User: Here is the target, a DUF2750 domain-containing protein from Gammaproteobacteria: MATSNETRWELFVQEVAEHGLVWTIEKDGQFVTSNNRHGTKCFPWWSSRERVIAQINQVPAYTGYIQSGYEWRTFLDEWVPSLRQAKCLLGVNYSGKTNVGLDLPIDEVINAVKMARSNLG

And here is the starting design, an 86-residue minibinder: MEEEKERQEEKDEFETQYIFFRPRIRHIISQLPEPARERLEKAYKDLKEKYKELKGMPNPSPEEAESLKKELQKLIREAKKEREKQ

Computed backbone of the complex, before any changes:
Amino acid sequence: MATSNETRWELFVQEVAEHGLVWTIEKDGQFVTSNNRHGTKCFPWWSSRERVIAQINQVPAYTGYIQSGYEWRTFLDEWVPSLRQAKCLLGVNYSGKTNVGLDLPIDEVINAVKMARSNLG
Amino acid sequence: MEEEKERQEEKDEFETQYIFFRPRIRHIISQLPEPARERLEKAYKDLKEKYKELKGMPNPSPEEAESLKKELQKLIREAKKEREKQ
Repeated sequence: MATSNETRWELFVQEVAEHGLVWTIEKDGQFVTSNNRHGTKCFPWWSSRERVIAQINQVPAYTGYIQSGYEWRTFLDEWVPSLRQAKCLLGVNYSGKTNVGLDLPIDEVINAVKMARSNLG
Repeated sequence: MEEEKERQEEKDEFETQYIFFRPRIRHIISQLPEPARERLEKAYKDLKEKYKELKGMPNPSPEEAESLKKELQKLIREAKKEREKQ
């Protein structure tokens, strides 16, 4: 069944903070983006390997893509600069056959995960 | 008009594709030991210069953009192959 956006967000922050990994999809160096209703590019990220594999298996547009996981530090150091340059929002924990989820500003996601990691501390 | 809009969209897509090759290539190469790391860093630097030349053109051809994309994909595959030898 469809997962609420509050749940997608809460699980993303919790799982990334606890496990230190973020996941996306790629195919031979190619990535998938989408546009929100305002035309802003959204780059999808998942908080667990199982979540991204579920979407690869059920979203036809993802056929042939493979999950790719990055340590949180690598995401911050290497991916965030590119995501900022491309003026992307982050698509957070897209789920279901319709592949829906939250599209959030980069800094909102980073700050929430950073806060959650310090609280685990 | 319509042709100019299509050319701008193609240029935007070209830049977006390159921007997102960068963190992947840098990440994989950073995991490699010498001499593979130095060799692949040089290959990436050469492709980066080619990108800069294409970006500086008012209307880079779709063929040249596609060729660069294929070279970047080949570099990623080669870097992964080197990583698997570890």

Where do they meet?

Advisor: Binder helix 1 lies across a patch that includes the target's aromatic Phe31, Phe43 and Trp79 and acidic Glu26 and Glu78. Helix 3 meets the target loop bearing Asp28 and Gln30. All structures and binding effects here are computed predictions, not laboratory measurements.

User: The first trial is p.Arg26Ala, removing a salt bridge to target Glu78. Would this variant be preferred over the starting design?

Advisor: No, the start is predicted to bind better and remains the running best. The variant cannot be placed reliably, perhaps because a positive charge helps orient it beside the acidic residue.

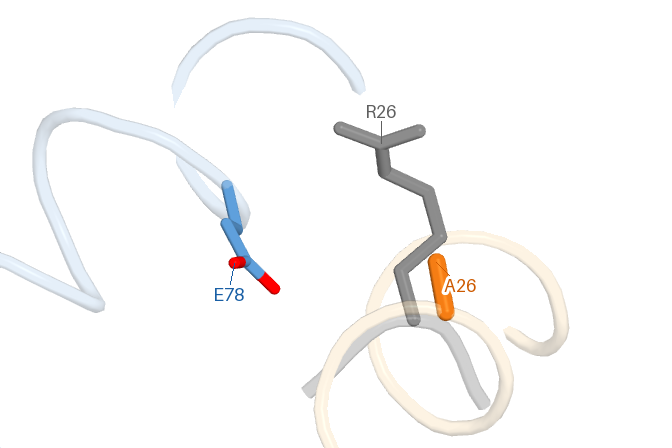
The change p.Arg26Ala beside target Glu78, with the old side chain gray, the new one orange and target residues blue. Only one of the repeated predictions is pictured each time, with dashes for its possible hydrogen bonds; the text goes by what most predictions agree on, which may be fewer bonds.

User: Binder Lys80 only grazes target Glu26. With p.Lys80Tyr, would binding get stronger?

Advisor: No, it is expected to weaken instead. No dependable binding arrangement emerges; a bulky ring may fit this polar edge poorly.

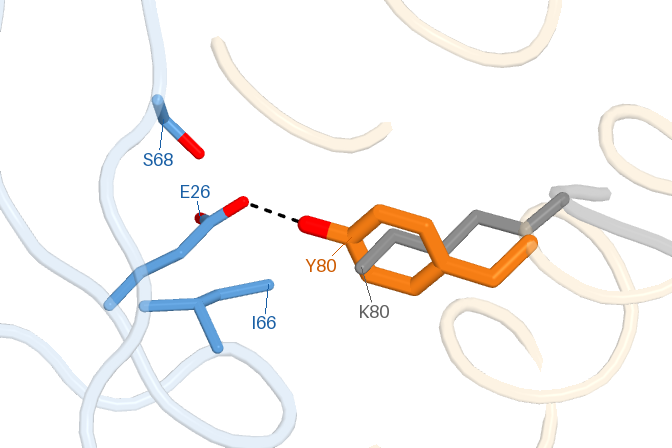
The change p.Lys80Tyr near target Glu26, Ile66 and Ser68.

User: Binder Phe21 touches target Gly29, Pro23 rests against target Glu78, Trp79 and Ser82, and Gln73 hydrogen-bonds to the target's Asp28 backbone. Does p.Phe21Tyr + p.Pro23Met + p.Gln73Glu favour binding or disfavour it?

Advisor: It disfavours predicted binding, leaving the binder's placement uncertain. Glutamate might repel target Asp28, but no change can be blamed individually.

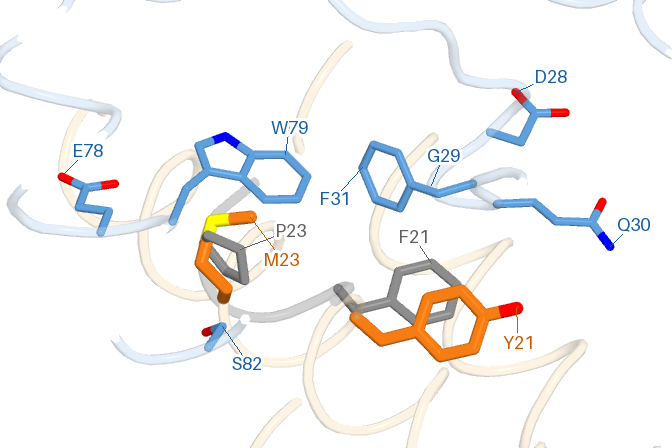
The changes p.Pro23Met and p.Phe21Tyr, with target residues including Gly29, Glu78 and Trp79.

User: Binder Phe20 nestles among target Phe31, Phe43, Trp79, Ser82, Leu83, Ala86 and Cys88. If built, would p.Phe20Gly beat the running best?

Advisor: Probably not; it is predicted to fall far short, with no convincing complex. Glycine presumably empties a largely hydrophobic pocket and loosens the helix.

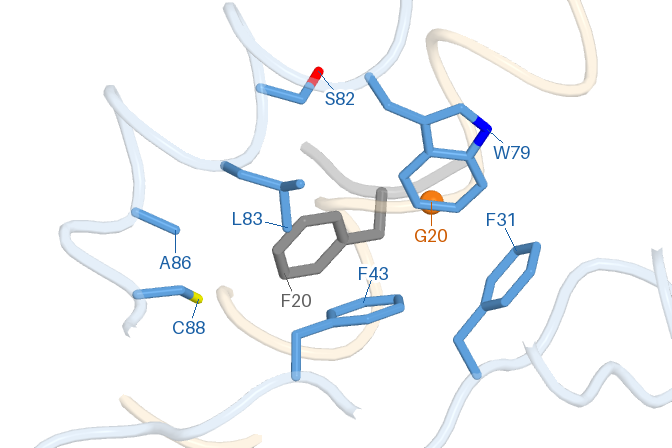
The change p.Phe20Gly amid target Phe31, Phe43, Trp79 and Leu83.

User: Is it true that p.Pro23Val, replacing the proline against target Glu78, Trp79 and Ser82, would leave binding unaffected?

Advisor: No, predicted binding rises, making this the running best. Valine still touches target Glu78 and Trp79. Binder Gln17 gains a hydrogen bond to the target's Phe31 backbone, Gln73 gains one to target Gln30, and Ile76 meets target Asp28. Binder Ile19 and Arg22 lose hydrogen bonds to target Ser82, and Arg26 loses its salt bridge, so that bridge is dispensable here. Removing a mid-helix proline may let helix 1 settle better.

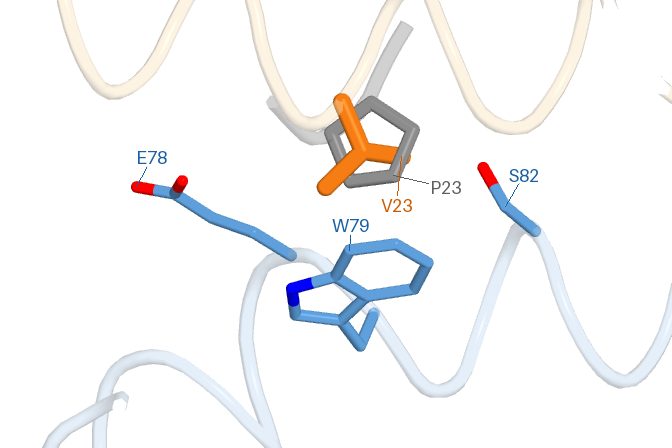
The change p.Pro23Val against target Glu78, Trp79 and Ser82.

User: Binder Gln17 now bonds to the target's Phe31 backbone. I'm worried p.Gln17Ile might wreck binding. Should I be?

Advisor: Yes, binding is predicted to worsen. Isoleucine makes no lasting contact, and its side chain cannot hydrogen-bond. That loss seems to outweigh new contacts from binder Arg24 to target Gly29 and binder Lys80 to target Asp28.

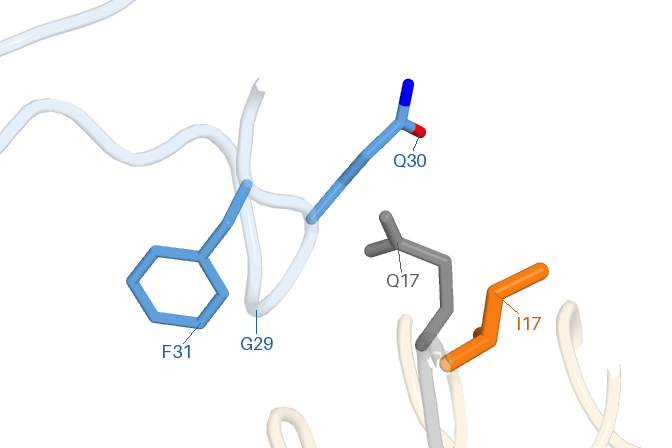
The change p.Gln17Ile near target Gly29, Gln30 and Phe31.

User: Binder Lys69, in helix 3, just brushes target Gln30. Would p.Lys69Leu be preferred over the running best?

Advisor: No, the running best is modelled to bind better. Leucine finds no stable partner, binder Gln17 loses its hydrogen bond, and binder Phe20 and Gln73 lose packing against target Ser82 and Asp28, respectively. Why these distant contacts shift is unclear.

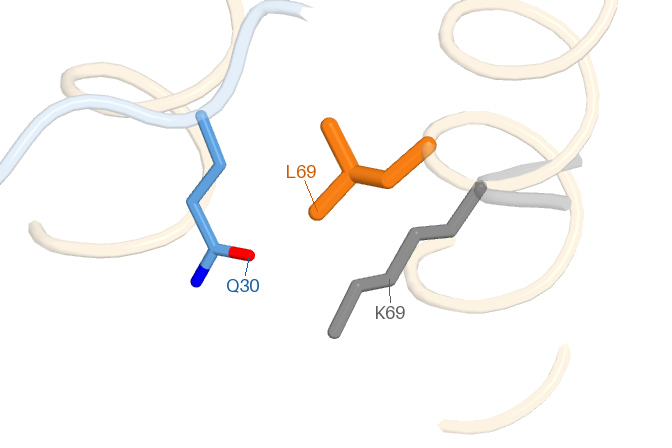
The change p.Lys69Leu beside target Gln30.

User: Binder Ile76 leans on target Asp28 and Gly29. If the binder carried p.Ile76Lys, would binding strengthen?

Advisor: No, it is predicted to weaken sharply, with no trustworthy placement. Despite the nearby acid, this spot seems to need nonpolar packing more than a long, charged side chain.

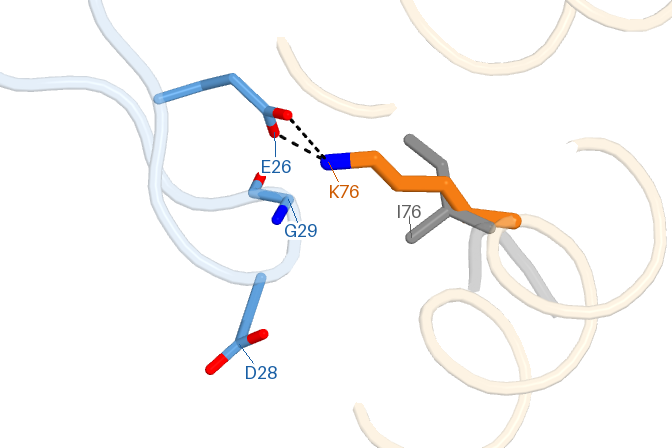
The change p.Ile76Lys near target Glu26, Asp28 and Gly29.

User: Take p.Phe20Arg + p.Phe21Tyr + p.Ile76Gly, altering the binder's pocket residue and its packing on target Asp28 and Gly29. Does that favour binding or disfavour it?

Advisor: It strongly disfavours it in the prediction, and no clear complex forms. Burying a charge and stripping packing from the loop could both hurt, but their effects are inseparable here.

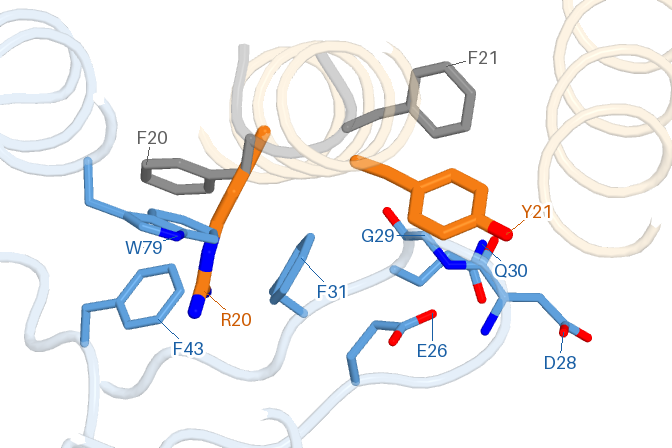
The changes p.Phe20Arg and p.Phe21Tyr, overlaid on the earlier design's pose, near target Gly29, Phe31, Phe43 and Trp79.

User: Binder Arg24 forms a salt bridge with target Glu26 and touches target Phe31. Would p.Arg24Lys, once built, beat the running best?

Advisor: Most likely, yes; its predicted gain is carried forward. Lysine stays against target Phe31 and hydrogen-bonds to target Ser68 and Tyr70, while binder Arg22 regains its bond to target Ser82. The compact amine may suit those hydroxyls better than arginine's broad tip.

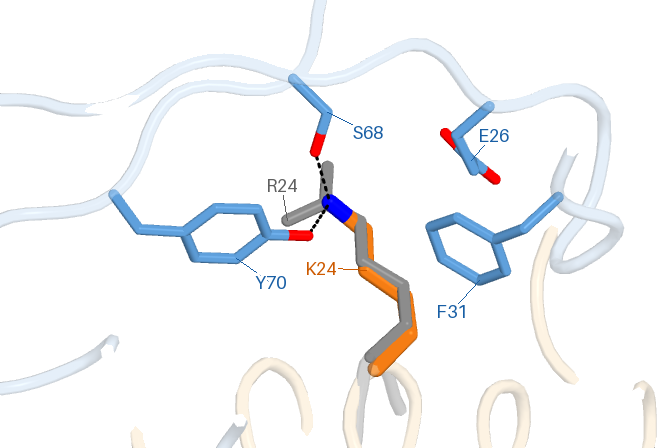
The change p.Arg24Lys among target Glu26, Phe31, Ser68 and Tyr70.

User: Binder Ser30 in helix 1 and Pro60 in a loop lack steady target contacts, while Ile76 touches target Asp28 and Gly29. Would p.Ser30Lys + p.Pro60Ile + p.Ile76Val leave binding unaffected?

Advisor: No, computed binding rises, and all three join the running best. Binder Lys30 forms a salt bridge with target Glu78, Val76 keeps the loop packing, and Ile60 stays out of contact. Binder Phe21 and Lys24 pick up target Gln30 and Gly29, respectively, while Phe20 leaves target Ser82. The bridge plausibly helps, though no change is isolated.

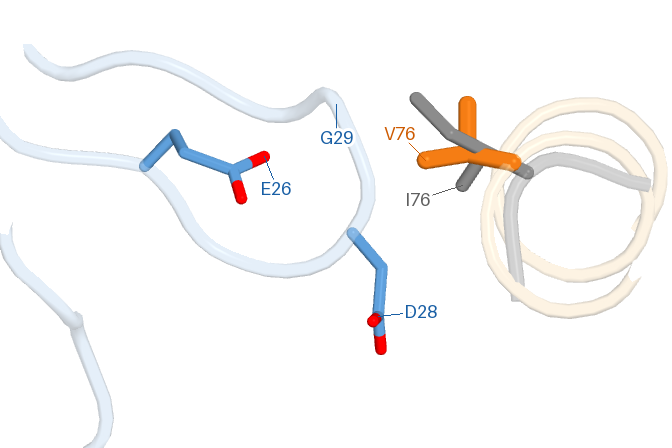
The change p.Ile76Val beside target Glu26, Asp28 and Gly29.

User: Binder Phe20 still sits among target Phe31, Phe43, Trp79, Leu83 and Ala86. Should I worry about p.Phe20Ser?

Advisor: Yes, binding is predicted to worsen. Serine reaches only target Phe31 and Trp79, probably underfilling the pocket. Binder Lys24 also loses its bond to target Tyr70, though it gains packing against target Glu26.

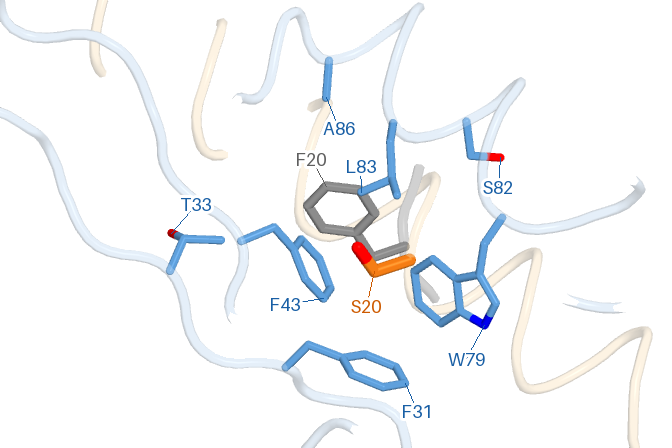
The change p.Phe20Ser amid target Phe31, Phe43, Trp79 and Ala86.

User: Binder Ile19 touches target Ser82 and Gln85, Phe20 fills the pocket, and Phe21 meets target Gly29 and Gln30. Would p.Ile19Ala + p.Phe20Val + p.Phe21Tyr be preferred over the running best?

Advisor: No, the running best is predicted to bind far better. The variant has no settled position, possibly because shrinking neighbouring side chains removes too much hydrophobic surface. Each change's share is unknown.

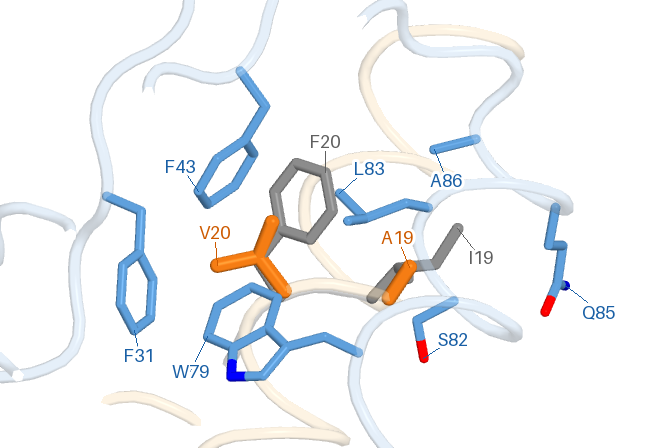
The changes p.Phe20Val and p.Ile19Ala near target Phe31, Trp79, Ser82 and Gln85.

User: Binder His27 touches target Tyr70 and hydrogen-bonds to target Glu78. Binder Leu72 has no steady partner, and Gln73 touches target Asp28 and bonds to target Gln30. Would p.His27Val + p.Leu72Tyr + p.Gln73Asn strengthen binding?

Advisor: No, modelled binding weakens greatly. Binder Val27 touches target Tyr70, Thr74 and Glu78, Asn73 stays on target Asp28, and Tyr72 makes no lasting contact. Both hydrogen bonds vanish, which may outweigh binder Arg26 regaining its salt bridge, although the tyrosine's bulk could also matter.

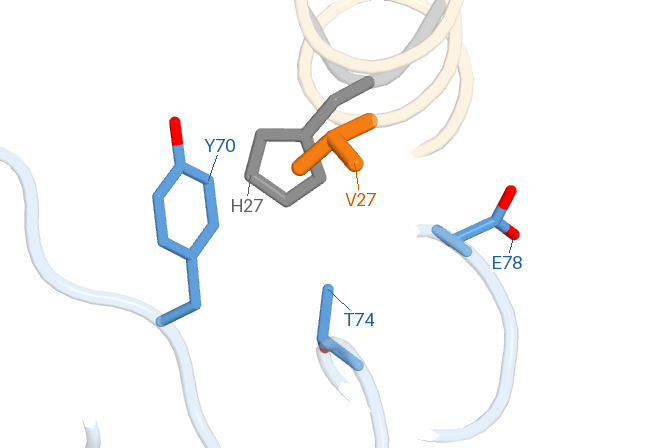
The change p.His27Val against target Tyr70, Thr74 and Glu78.

User: Binder Lys80 now forms a salt bridge with target Glu26. Does p.Lys80Gln favour binding or disfavour it?

Advisor: Neither, the prediction suggests, so lysine stays. Glutamine only skims target Glu26, while binder Lys24 packs against that acid and loses its bond to target Ser68. This bridge appears to add little.

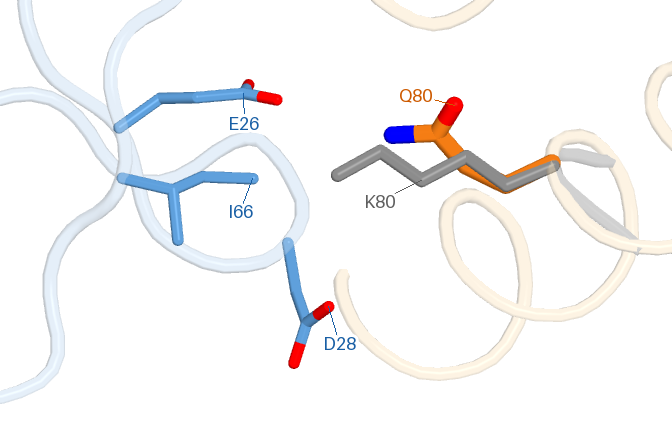
The change p.Lys80Gln near target Glu26, Asp28 and Ile66.

User: Binder Lys69 still hardly reaches target Gln30. Assuming p.Lys69Asn were built, would it beat the running best?

Advisor: Probably not; they are predicted to be about even, and lysine is kept. Asparagine's contact is similarly faint. Binder Phe21 loses its loop packing, while binder Phe20, Lys24 and Gln73 gain packing on target Ser82, Glu26 and Gln30, respectively. Given leucine's result, polarity may matter more here than charge.

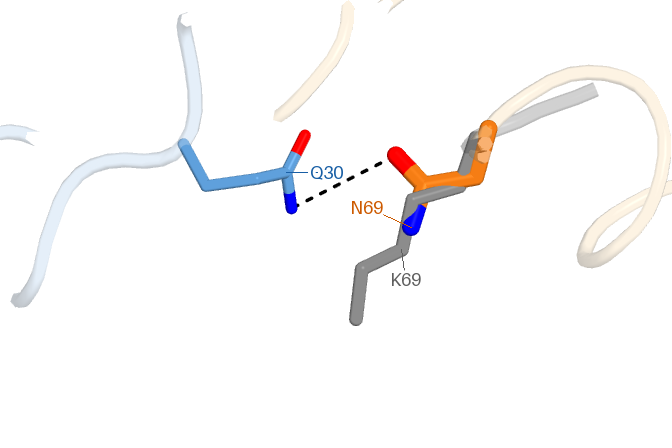
The change p.Lys69Asn beside target Gln30.

User: Is it true that p.Phe20Pro, replacing the ring in the target's aromatic pocket, would leave binding unaffected?

Advisor: No, predicted binding drops steeply, and the binder finds no reliable seat. Proline probably both underfills the pocket and distorts helix 1.

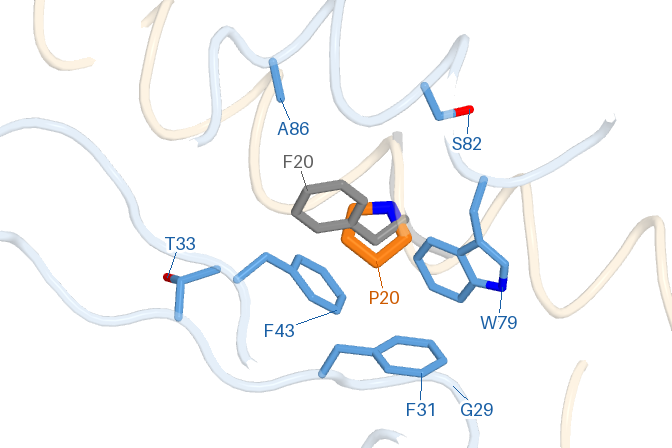
The change p.Phe20Pro amid target Phe31, Phe43 and Trp79.

User: Binder Val23 rests on target Trp79. I'm worried p.Val23Gly might wreck binding. Should I be?

Advisor: No, it seems to leave predicted binding alone, and valine stays. Glycine scarcely contacts target Trp79, while binder Phe20 regains target Ser82. The earlier gain may therefore owe more to losing proline than to adding valine.

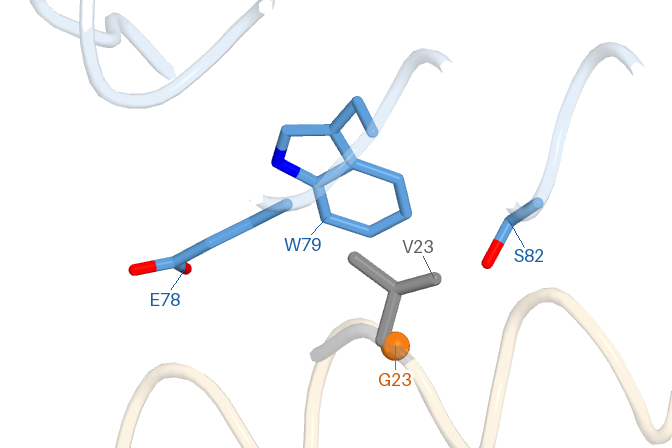
The change p.Val23Gly near target Glu78, Trp79 and Ser82.

User: Which design comes out best overall?

Advisor: The one carrying p.Pro23Val + p.Arg24Lys + p.Ser30Lys + p.Pro60Ile + p.Ile76Val. It is predicted to bind far better than the start, with a confidently modelled interface.

Its sequence is: MEEEKERQEEKDEFETQYIFFRVKIRHIIKQLPEPARERLEKAYKDLKEKYKELKGMPNISPEEAESLKKELQKLVREAKKEREKQ

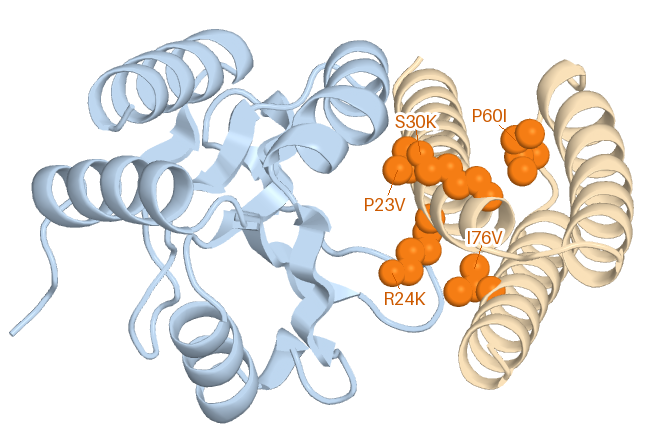
The whole final complex, with the target pale blue, the binder pale orange and side chains that differ from the start as orange spheres.

User: What does this target want from a binder?

Advisor: Above all, the predictions favour phenylalanine at binder position 20, filling the pocket lined by target Phe31, Phe43 and Trp79. Along the same helix, they favour valine or glycine over proline at 23, and lysine at 24 to reach target Ser68 and Tyr70. In the final design that lysine also pairs with target Glu26. On helix 3, they favour a branched nonpolar residue at 76 against target Asp28 and Gly29.

Polar partners surround this core: binder His27 and Lys30 for target Glu78, and binder Gln73 for target Gln30, though their support comes only from combined changes.

The predictions argue against small residues or proline at binder position 20 and lysine at 76. They also disfavour trading polar side chains for isoleucine at 17, alanine at 26, leucine at 69 or tyrosine at 80, whereas asparagine at 69 and glutamine at 80 are tolerated.